Reading a designed interface: a three-helix minibinder on a fungal IgE-binding protein

The target is an IgE-binding protein from the fungal genus Elsinoaceae, and the sequence shown may be only one domain of it. The binder is a 67-residue minibinder. Every structure and every binding outcome below comes from computation; none has been measured in a laboratory.

Target sequence: MHLSTITSILILAALGTATPLDMEKRQNQQPPFTLIASRPNSPIDKLKIQAAGQRFFLGPQSPSSYCPVQVGSSCPNTTDTVLLNGAMYAMVPGGQATFVQKSGALAYTQAHSSFRPDYYSSDLAAYSDGSYRGPSGAGFAACPVQGQPGQWQVFAETPGFTGQNCLCFQAKWQKWTGGIGAWQYT

Starting design: QSPSAKTLKRRFLFLFRLYRRFAKKTGKSPDDAFSALAQSLEGKKNKEEQIIFDIVFVKLYKLIKKQ

In the starting model, helices 2 and 3 of the binder do most of the work. On helix 2, binder Asp31 hydrogen-bonds to the backbone of target Ile180, Asp32 reaches target Tyr89, and Phe34 covers target Met91. Ala38 sits close enough for its backbone to pair with target Gly94 and Gly95. On helix 3, binder Phe53 and Phe57 lie against target Pro93, Val58 fills a greasy patch made by target Gln70, Val71 and Trp183, and Tyr61 rests on target Ser74 and Met91. Between the two helices, a loop carries Glu42, which forms a salt bridge with target Arg116. This design is the first reference. Each candidate is built on the current reference and compared with it.

1. Problem: The first candidate carries three mutations: Ser35 to Phe on helix 2, Lys44 to Asp in the loop, and Phe53 to Leu on helix 3. How does a larger ring, a reversed charge and a smaller greasy side chain change the prediction? Solution: The candidate is predicted to improve binding, and all three mutations carry forward into the new reference. Ser35 touches only target Tyr89, while Phe35 covers both Leu84 and Tyr89. Lys44 has no steady partner, whereas Asp44 hydrogen-bonds to target Ser113 and Ser114. Leu53 keeps its predecessor's contact with Pro93. The likely reason is added greasy and polar contact, though the three are not tested apart.

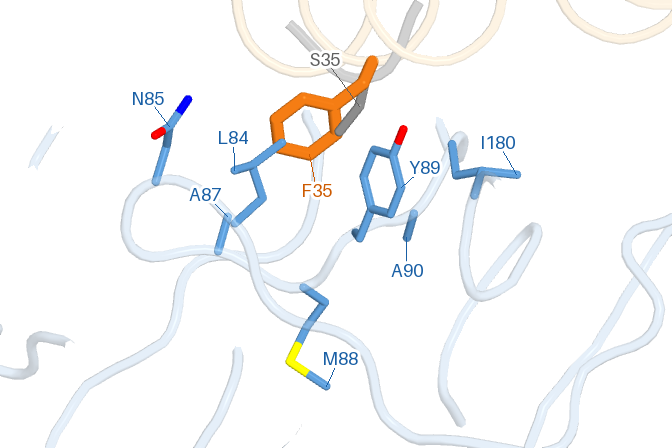
Close-up of Ser35 to Phe, with the old side chain gray, the new one orange and target residues including Leu84 and Tyr89 blue. Only one of the repeated predictions is pictured each time, with dashes for its possible hydrogen bonds; the description keeps to bonds found in a majority of the models.

2. Problem: Two mutations fall in the middle of helix 3: Leu53 to Gln and Phe57 to Pro. Can this helix take a polar side chain and a proline one turn apart? Solution: This candidate is much less likely to bind, by the model, and the reference stays. In the reference, Leu53 lies on target Pro93, and Phe57 covers Pro93 and Trp183. The variant gives no trustworthy placement, so its contacts cannot be read. Proline is a poor fit inside a helix, which probably contributes, but the pair is not separated.

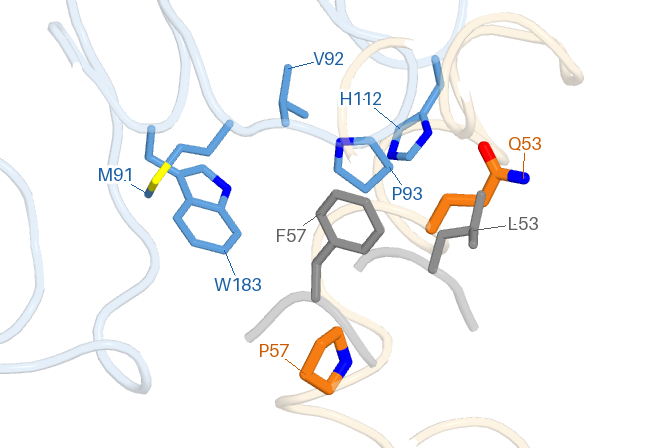
Close-up of Phe57 to Pro and Leu53 to Gln, the variant laid onto the earlier design's pose, near target Pro93, His112 and Trp183.

3. Problem: Here Phe14 on helix 1 becomes Lys, while Glu49 and Val58 on helix 3 both become Ala. Which matters more, the surface swaps or the trimmed valine? Solution: The model predicts a large loss of binding, so the reference is unchanged. Positions 14 and 49 have no steady target contact before or after. Val58 touches target Pro68, Gln70, Val71 and Trp183; Ala58 keeps only Pro68 and Trp183. The binder's Glu42 salt bridge with Arg116 and the Lys62 bond to the backbone of Gln70 also disappear. The smaller side chain plausibly leaves the patch underfilled, but the trial does not isolate it.

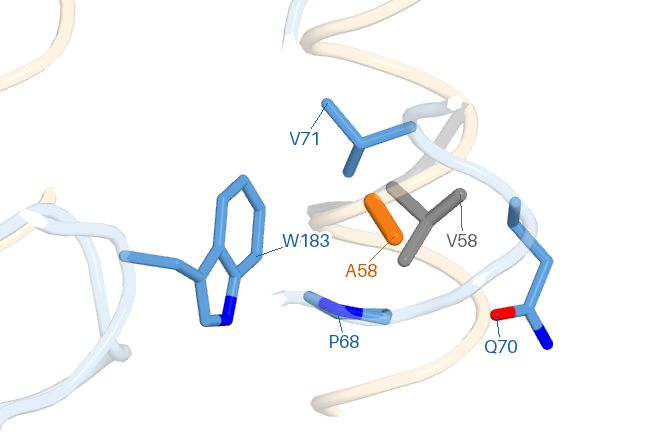
Close-up of Val58 to Ala, with target Pro68, Gln70, Val71 and Trp183.

4. Problem: Helix 3 takes three mutations: Leu53 to Asp, Phe57 to Ile and Lys62 to Val. What happens when one greasy residue turns acidic, another loses its ring, and a lysine turns greasy? Solution: Binding is predicted to stay about level, and the reference is kept. Asp53 still touches target Pro93, and Ile57 still covers Pro93 and Trp183. Val62 stays on target Val71 but gives up the hydrogen bond to the backbone of Gln70. Elsewhere, binder Leu41 gains Pro93 while Glu42 loses its salt bridge. Gains and losses may roughly cancel.

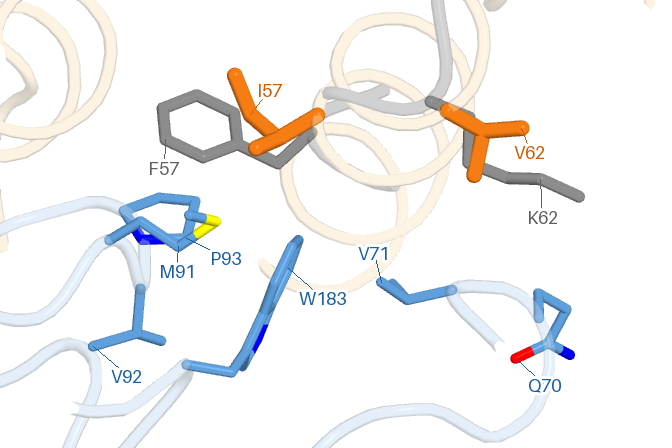
Close-up of Phe57 to Ile and Lys62 to Val, with target Val71, Pro93 and Trp183 among the residues drawn.

5. Problem: Ala38 on helix 2 becomes Ile, Asp44 in the loop becomes Asn, and Lys65 near the end of helix 3 becomes His. Is there room for a bulkier residue at 38, and does 44 need its charge? Solution: The candidate is predicted to impair binding severely, and the reference remains. Ile38 gains target Met91 and keeps the backbone pairing with Gly94. Asn44 holds Ser113 and the backbone of Ser114, but loses the side chain of Ser114. His65 drops Ser74. Binder Asp31 and Asp32 also lose their hydrogen bonds to Ile180 and Tyr89. One inference is that the added bulk at 38 disturbs helix 2, but the other mutations could share the blame.

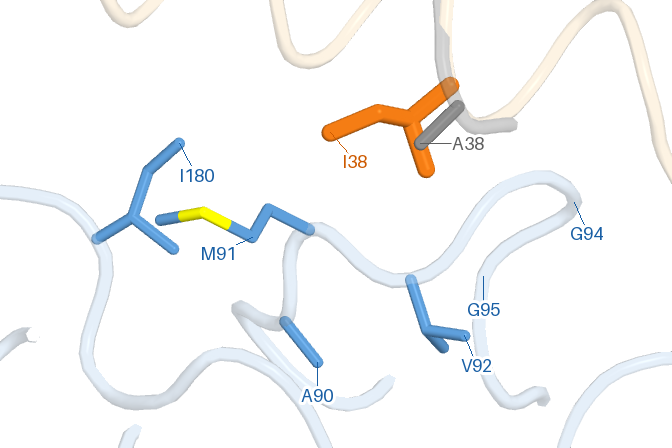
Close-up of Ala38 to Ile, with target Met91, Gly94, Gly95 and Ile180 among the residues drawn.

6. Problem: Phe35 on helix 2 becomes Asn, and on helix 3 Leu53 becomes Met and Tyr61 becomes Arg. Can two aromatic positions turn polar together? Solution: By the model, this candidate is far less likely to bind, and the reference holds. Phe35 had covered target Leu84 and Tyr89, and Tyr61 had covered Ser74, Met91 and Trp183. No dependable pose comes back, so the new contacts are unknown. Losing two aromatic side chains from a largely greasy surface is a plausible cause.

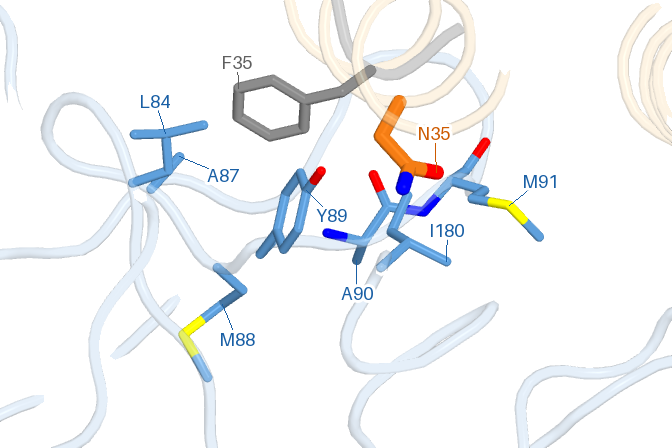
Close-up of Phe35 to Asn, the variant laid onto the earlier design's pose, with target Leu84, Tyr89 and Met91 among the residues drawn.

7. Problem: Asp32 on helix 2 becomes Glu, Leu41 in the loop becomes Ala, and Phe57 on helix 3 becomes Trp. Does a longer acid or a larger ring help? Solution: Binding is predicted to fall sharply, and the reference does not change. Trp57 keeps target Pro93 and Trp183 and even adds a hydrogen bond to the backbone of Met91. Glu32, however, loses the hydrogen bond to Tyr89 and only grazes it, and Asp31 loses its bond to Ile180. The whole binder shifts. Extra size at 57 may not fit the existing arrangement, though the three changes are confounded.

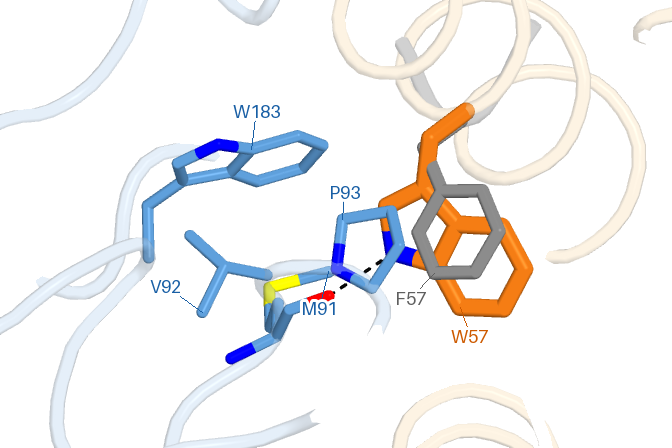
Close-up of Phe57 to Trp, with target Met91, Val92, Pro93 and Trp183.

8. Problem: Leu18 on helix 1 becomes Glu, and Gly43 in the loop becomes Pro. What can an acid on the first helix and a stiffer loop residue offer? Solution: The pair is predicted to improve binding, so both mutations join the reference. Leu18 has no steady target contact; Glu18 rests on target Pro20 and Leu21 and hydrogen-bonds to the backbone of Leu21. Pro43 turns a glancing touch into firm contact with His112, Ser113 and Ser114. Nearby, binder Phe14 reaches Leu21, Phe22 reaches Met23, and Lys25 pairs with Glu24. The Glu42 salt bridge is lost. The wider contact through helix 1 probably outweighs that loss.

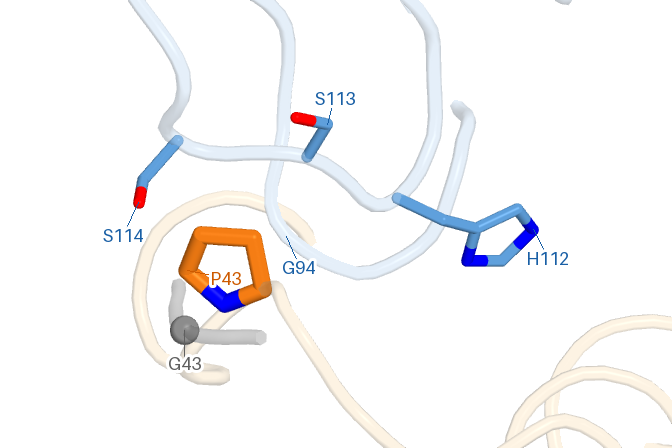
Close-up of Gly43 to Pro, the old binder laid onto the new pose, with target Gly94, His112, Ser113 and Ser114.

9. Problem: Tyr19 on helix 1 becomes Leu, Ser40 at the end of helix 2 becomes Gln, and Leu41 in the loop becomes Ser. Can the region facing target Leu21 be redrawn this way? Solution: The candidate is less likely to bind, by the model, and the reference stays. Ser40 touches target Leu21 and Met23, but Gln40 has no steady contact. Ser41 keeps Pro93 and loses Leu21. Phe14 and Glu18 let go of Leu21 as well. A polar serine is a weaker partner for greasy Leu21, which fits the result without proving it.

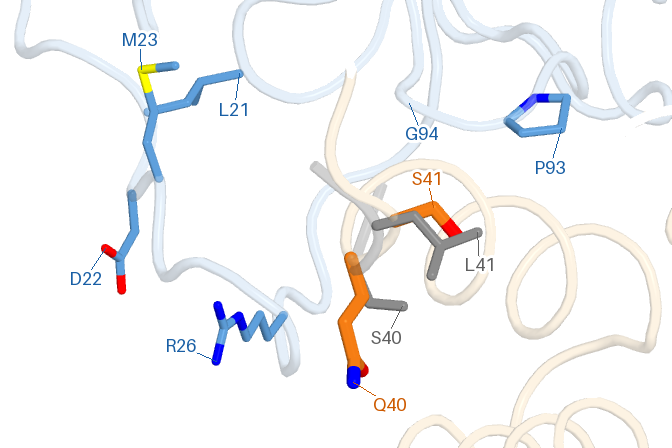
Close-up of Leu41 to Ser and Ser40 to Gln, with target Leu21, Met23, Pro93 and Gly94 among the residues drawn.

10. Problem: Phe14 on helix 1 becomes Lys, and Asp31 at the start of helix 2 becomes Ser. Which is missed more, the ring or the acid? Solution: Together they are predicted to impair binding, and the reference is retained. Ser31 keeps every listed contact of Asp31: target Gly179, Ile180 and the hydrogen bond to the backbone of Ile180. Lys14 loses Leu21, and Glu18 and Phe22 also lose their contacts with Leu21 and Met23. Tyr61 gains Trp183 and a bond to the backbone of Ser74, evidently not enough to compensate. Swapping a greasy ring for a charge near Leu21 is the more visible cost.

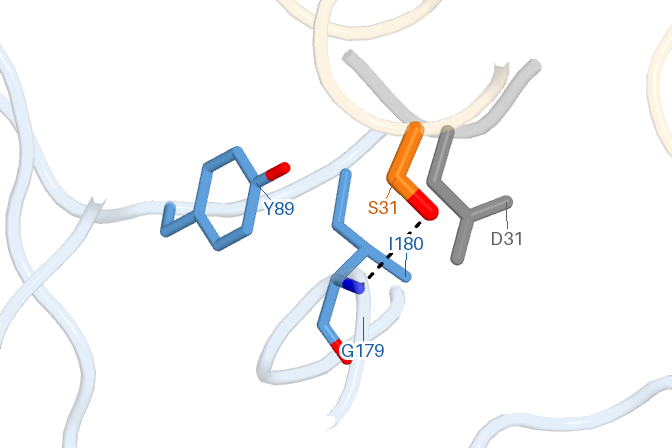
Close-up of Asp31 to Ser, with target Tyr89, Gly179 and Ile180.

11. Problem: Asp32 on helix 2 becomes Leu, and Phe57 on helix 3 becomes Met. Can a greasy residue stand in for an acid, and a flexible one for a ring? Solution: The prediction is essentially unchanged, so the reference is not replaced. Leu32 trades the hydrogen bond to target Tyr89 for contact with Pro32 and Tyr89. Met57 keeps Pro93 but loses Trp183, which binder Asp54 now touches. Phe14 and Glu18 lose Leu21, yet the prediction holds. Greasy contact at 32 may make up for the lost polar one.

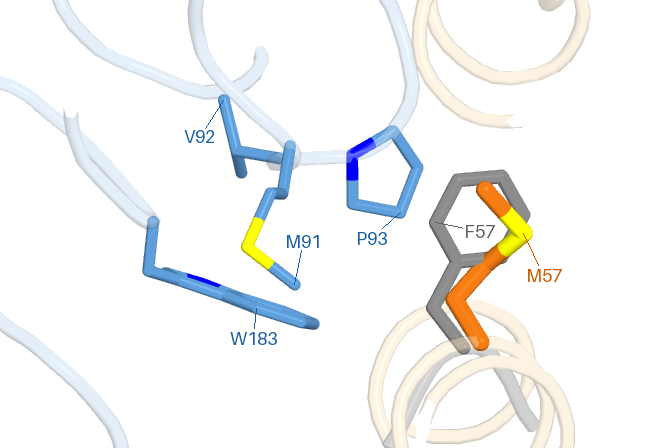
Close-up of Phe57 to Met, from the candidate that also carries Asp32 to Leu, with target Met91, Val92, Pro93 and Trp183.

12. Problem: Phe57 to Met returns, now beside Leu41 to Ile in the loop. Does a change of shape at 41, with its greasy character kept, matter? Solution: Once more, no real change in binding is predicted, and the reference stands. Ile41 keeps target Pro93 but loses Leu21, and Met57 again keeps Pro93 without Trp183. Pro43 loses His112. Both positions remain greasy, which may be why the prediction tolerates the swaps.

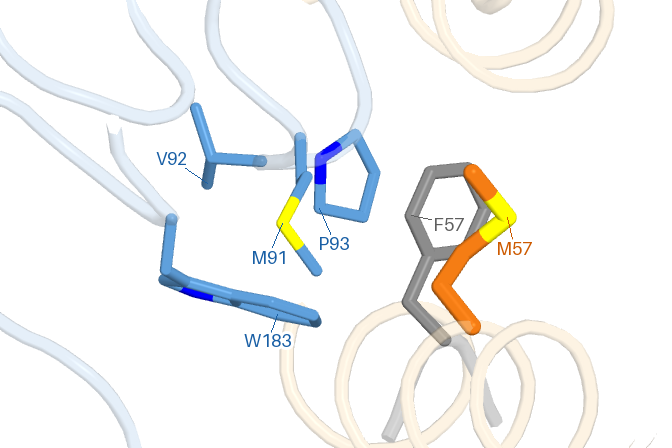
Close-up of Phe57 to Met, from the candidate that also carries Leu41 to Ile, with target Met91, Val92, Pro93 and Trp183.

13. Problem: Glu42 in the loop becomes Pro, and Val58 on helix 3 becomes Ala. Does the loop accept a second proline next to Pro43, and does the valine matter here? Solution: The candidate is predicted to impair binding, and the reference is kept. Glu42 has no steady contact in this reference, and Pro42 merely grazes target Gly94. Ala58 keeps Val71 but loses Pro68, Gln70 and Trp183. Phe14 and Glu18 also leave Leu21. The shorter side chain is the clearest local loss, although Pro42 may contribute.

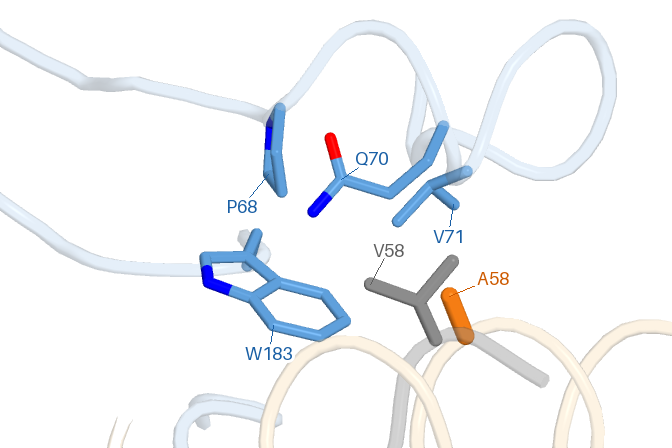
Close-up of Val58 to Ala, from the candidate that also carries Glu42 to Pro, with target Pro68, Gln70, Val71 and Trp183.

14. Problem: Thr26 on helix 1 becomes Val, while on helix 3 Gln50 becomes Asn and Phe57 becomes Met. Do small changes of polarity and length add up? Solution: This combination is less likely to bind, by the model, so the reference carries on. Asn50 stays on target His112 and gains a hydrogen bond to it. Val26 loses a faint touch on Gln27, and Met57 loses Trp183. Phe14 and Glu18 lose Leu21. Since Met57 sits in two roughly neutral pairs, it is unlikely to explain the drop alone; the contacts do not settle the cause.

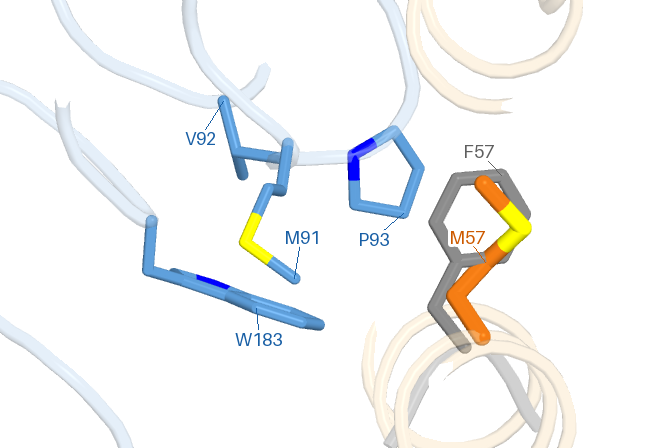
Close-up of Phe57 to Met, from the candidate that also carries Thr26 to Val and Gln50 to Asn, with target Met91, Val92, Pro93 and Trp183.

15. Problem: Asp31 to Ser appears again, now with Glu49 to Ala on helix 3. Is the acid at 31 dispensable when its neighbors are left alone? Solution: Binding is predicted to suffer badly, and the reference is unmoved. The binder settles in a different pose, where Ser31 only brushes target Pro93 and Gly94 instead of holding Gly179 and Ile180. Position 49 has no steady contact either way. Losing the negative charge at 31 may weaken the hold on the original site, but earlier Ser31 kept its contacts, so the contacts alone do not explain the move.

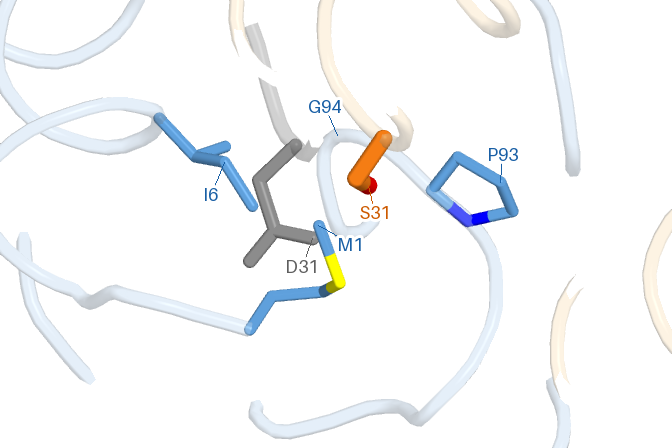
Close-up of Asp31 to Ser, the old binder laid onto the new pose, with target Met1, Ile6, Pro93 and Gly94.

16. Problem: Asp44 in the loop becomes Glu, and Leu53 on helix 3 returns to the Phe of the starting design. Does one extra carbon in the acid matter? Solution: The model predicts a large drop in binding, and the reference remains in place. Glu44 still hydrogen-bonds to target Ser114 and its backbone, but loses the backbone pairing with His112. Phe53 still covers Pro93. Phe14 and Glu18 lose Leu21. The longer acid may fit the loop less well, yet these modest contact changes hardly account for so large a fall.

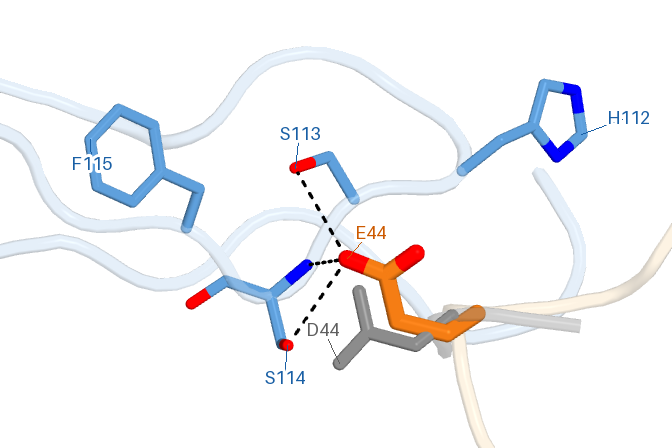
Close-up of Asp44 to Glu, with target His112, Ser113, Ser114 and Phe115.

17. Problem: On helix 3, Gln50 becomes Phe and Val58 becomes Ala. Can a new ring at one end of the helix pay for a trimmed side chain further along? Solution: The pair is predicted to impair binding, and the reference survives. Phe50 keeps target His112 and adds Pro93. Ala58 keeps only Gln70, losing Pro68, Val71 and Trp183, and Phe14 and Glu18 lose Leu21. The gain at 50 apparently does not offset the losses, among which the smaller residue at 58 is a likely part.

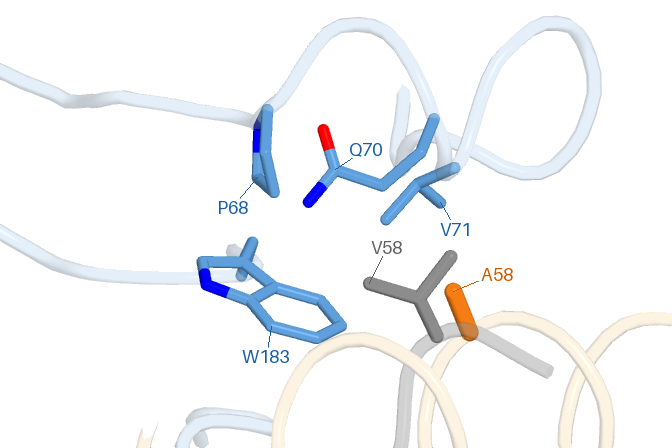
Close-up of Val58 to Ala, from the candidate that also carries Gln50 to Phe, with target Pro68, Gln70, Val71 and Trp183.

18. Problem: Three mutations meet here: Asp31 to Ser on helix 2, with Asp54 to Glu and Val58 to Ala on helix 3. Can the binder absorb changes at three contact positions at once? Solution: The candidate is far less likely to bind, by the model, and the reference is not replaced. In the reference, Asp31 holds target Ile180, Asp54 hydrogen-bonds to His112, and Val58 fills its four-residue patch. The variant yields no reliable pose, so no new contacts can be described. Weakening several anchors together is a reasonable explanation, with no way to divide the blame.

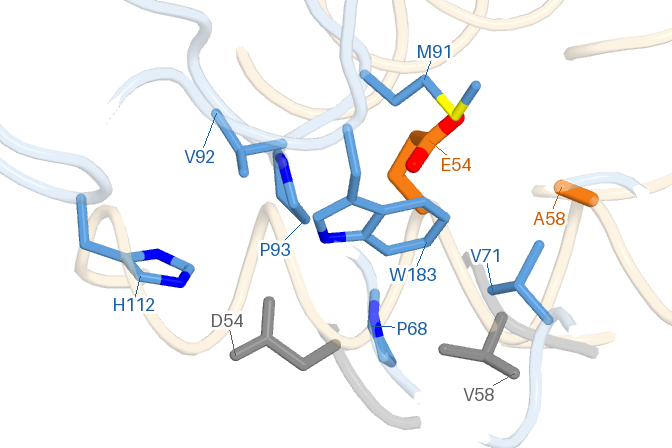
Close-up of Val58 to Ala and Asp54 to Glu, the variant laid onto the earlier design's pose, with target Pro68, Val71, His112 and Trp183 among the residues drawn.

The overall best is the candidate from trial 8. It differs from the starting design by Leu18 to Glu, Ser35 to Phe, Gly43 to Pro, Lys44 to Asp and Phe53 to Leu, and it is predicted to bind better than that design.

Final design: QSPSAKTLKRRFLFLFREYRRFAKKTGKSPDDAFFALAQSLEPDKNKEEQIILDIVFVKLYKLIKKQ

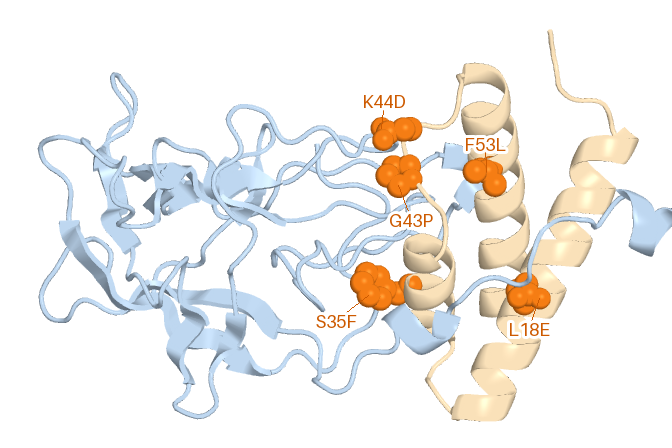
The whole final complex, with the target pale blue, the binder pale orange and the side chains that differ from the start shown as orange spheres.

What this target wants from a binder, as far as the predictions go, is a greasy core edged with well-placed polar contacts. At the core, target Pro68, Val71 and Trp183 favor valine at binder position 58; alanine there appears only in candidates predicted to do worse, though always with other mutations. Target Pro93 favors greasy residues at 57, where Ile and Met appear in roughly neutral combinations, while Pro and Trp appear only in strongly impaired ones. Position 53 is harder to read: Leu is in the best design and Asp in a neutral one. Phe35, over target Leu84 and Tyr89, and Tyr61, near Met91, look best left aromatic, since their one polar replacement, made together, goes badly.

At the edges, the predictions favor Asp31 near target Ile180 and Asp44 near Ser113 and Ser114. Every replacement tried at either position sits in a losing combination. Asp32 is less strict, because Leu is tolerated there in a pair. Small Ala38 beside target Gly94 also seems worth keeping, on the evidence of one confounded trial. Glu18 and Pro43 arrive together in the best design, so their separate value is unknown. The contacts of helix 1 with target Leu21 look helpful but not decisive, since one neutral candidate loses several of them. What to avoid, by these predictions, is proline within helix 3, trimming at 58, and changing several anchors at once.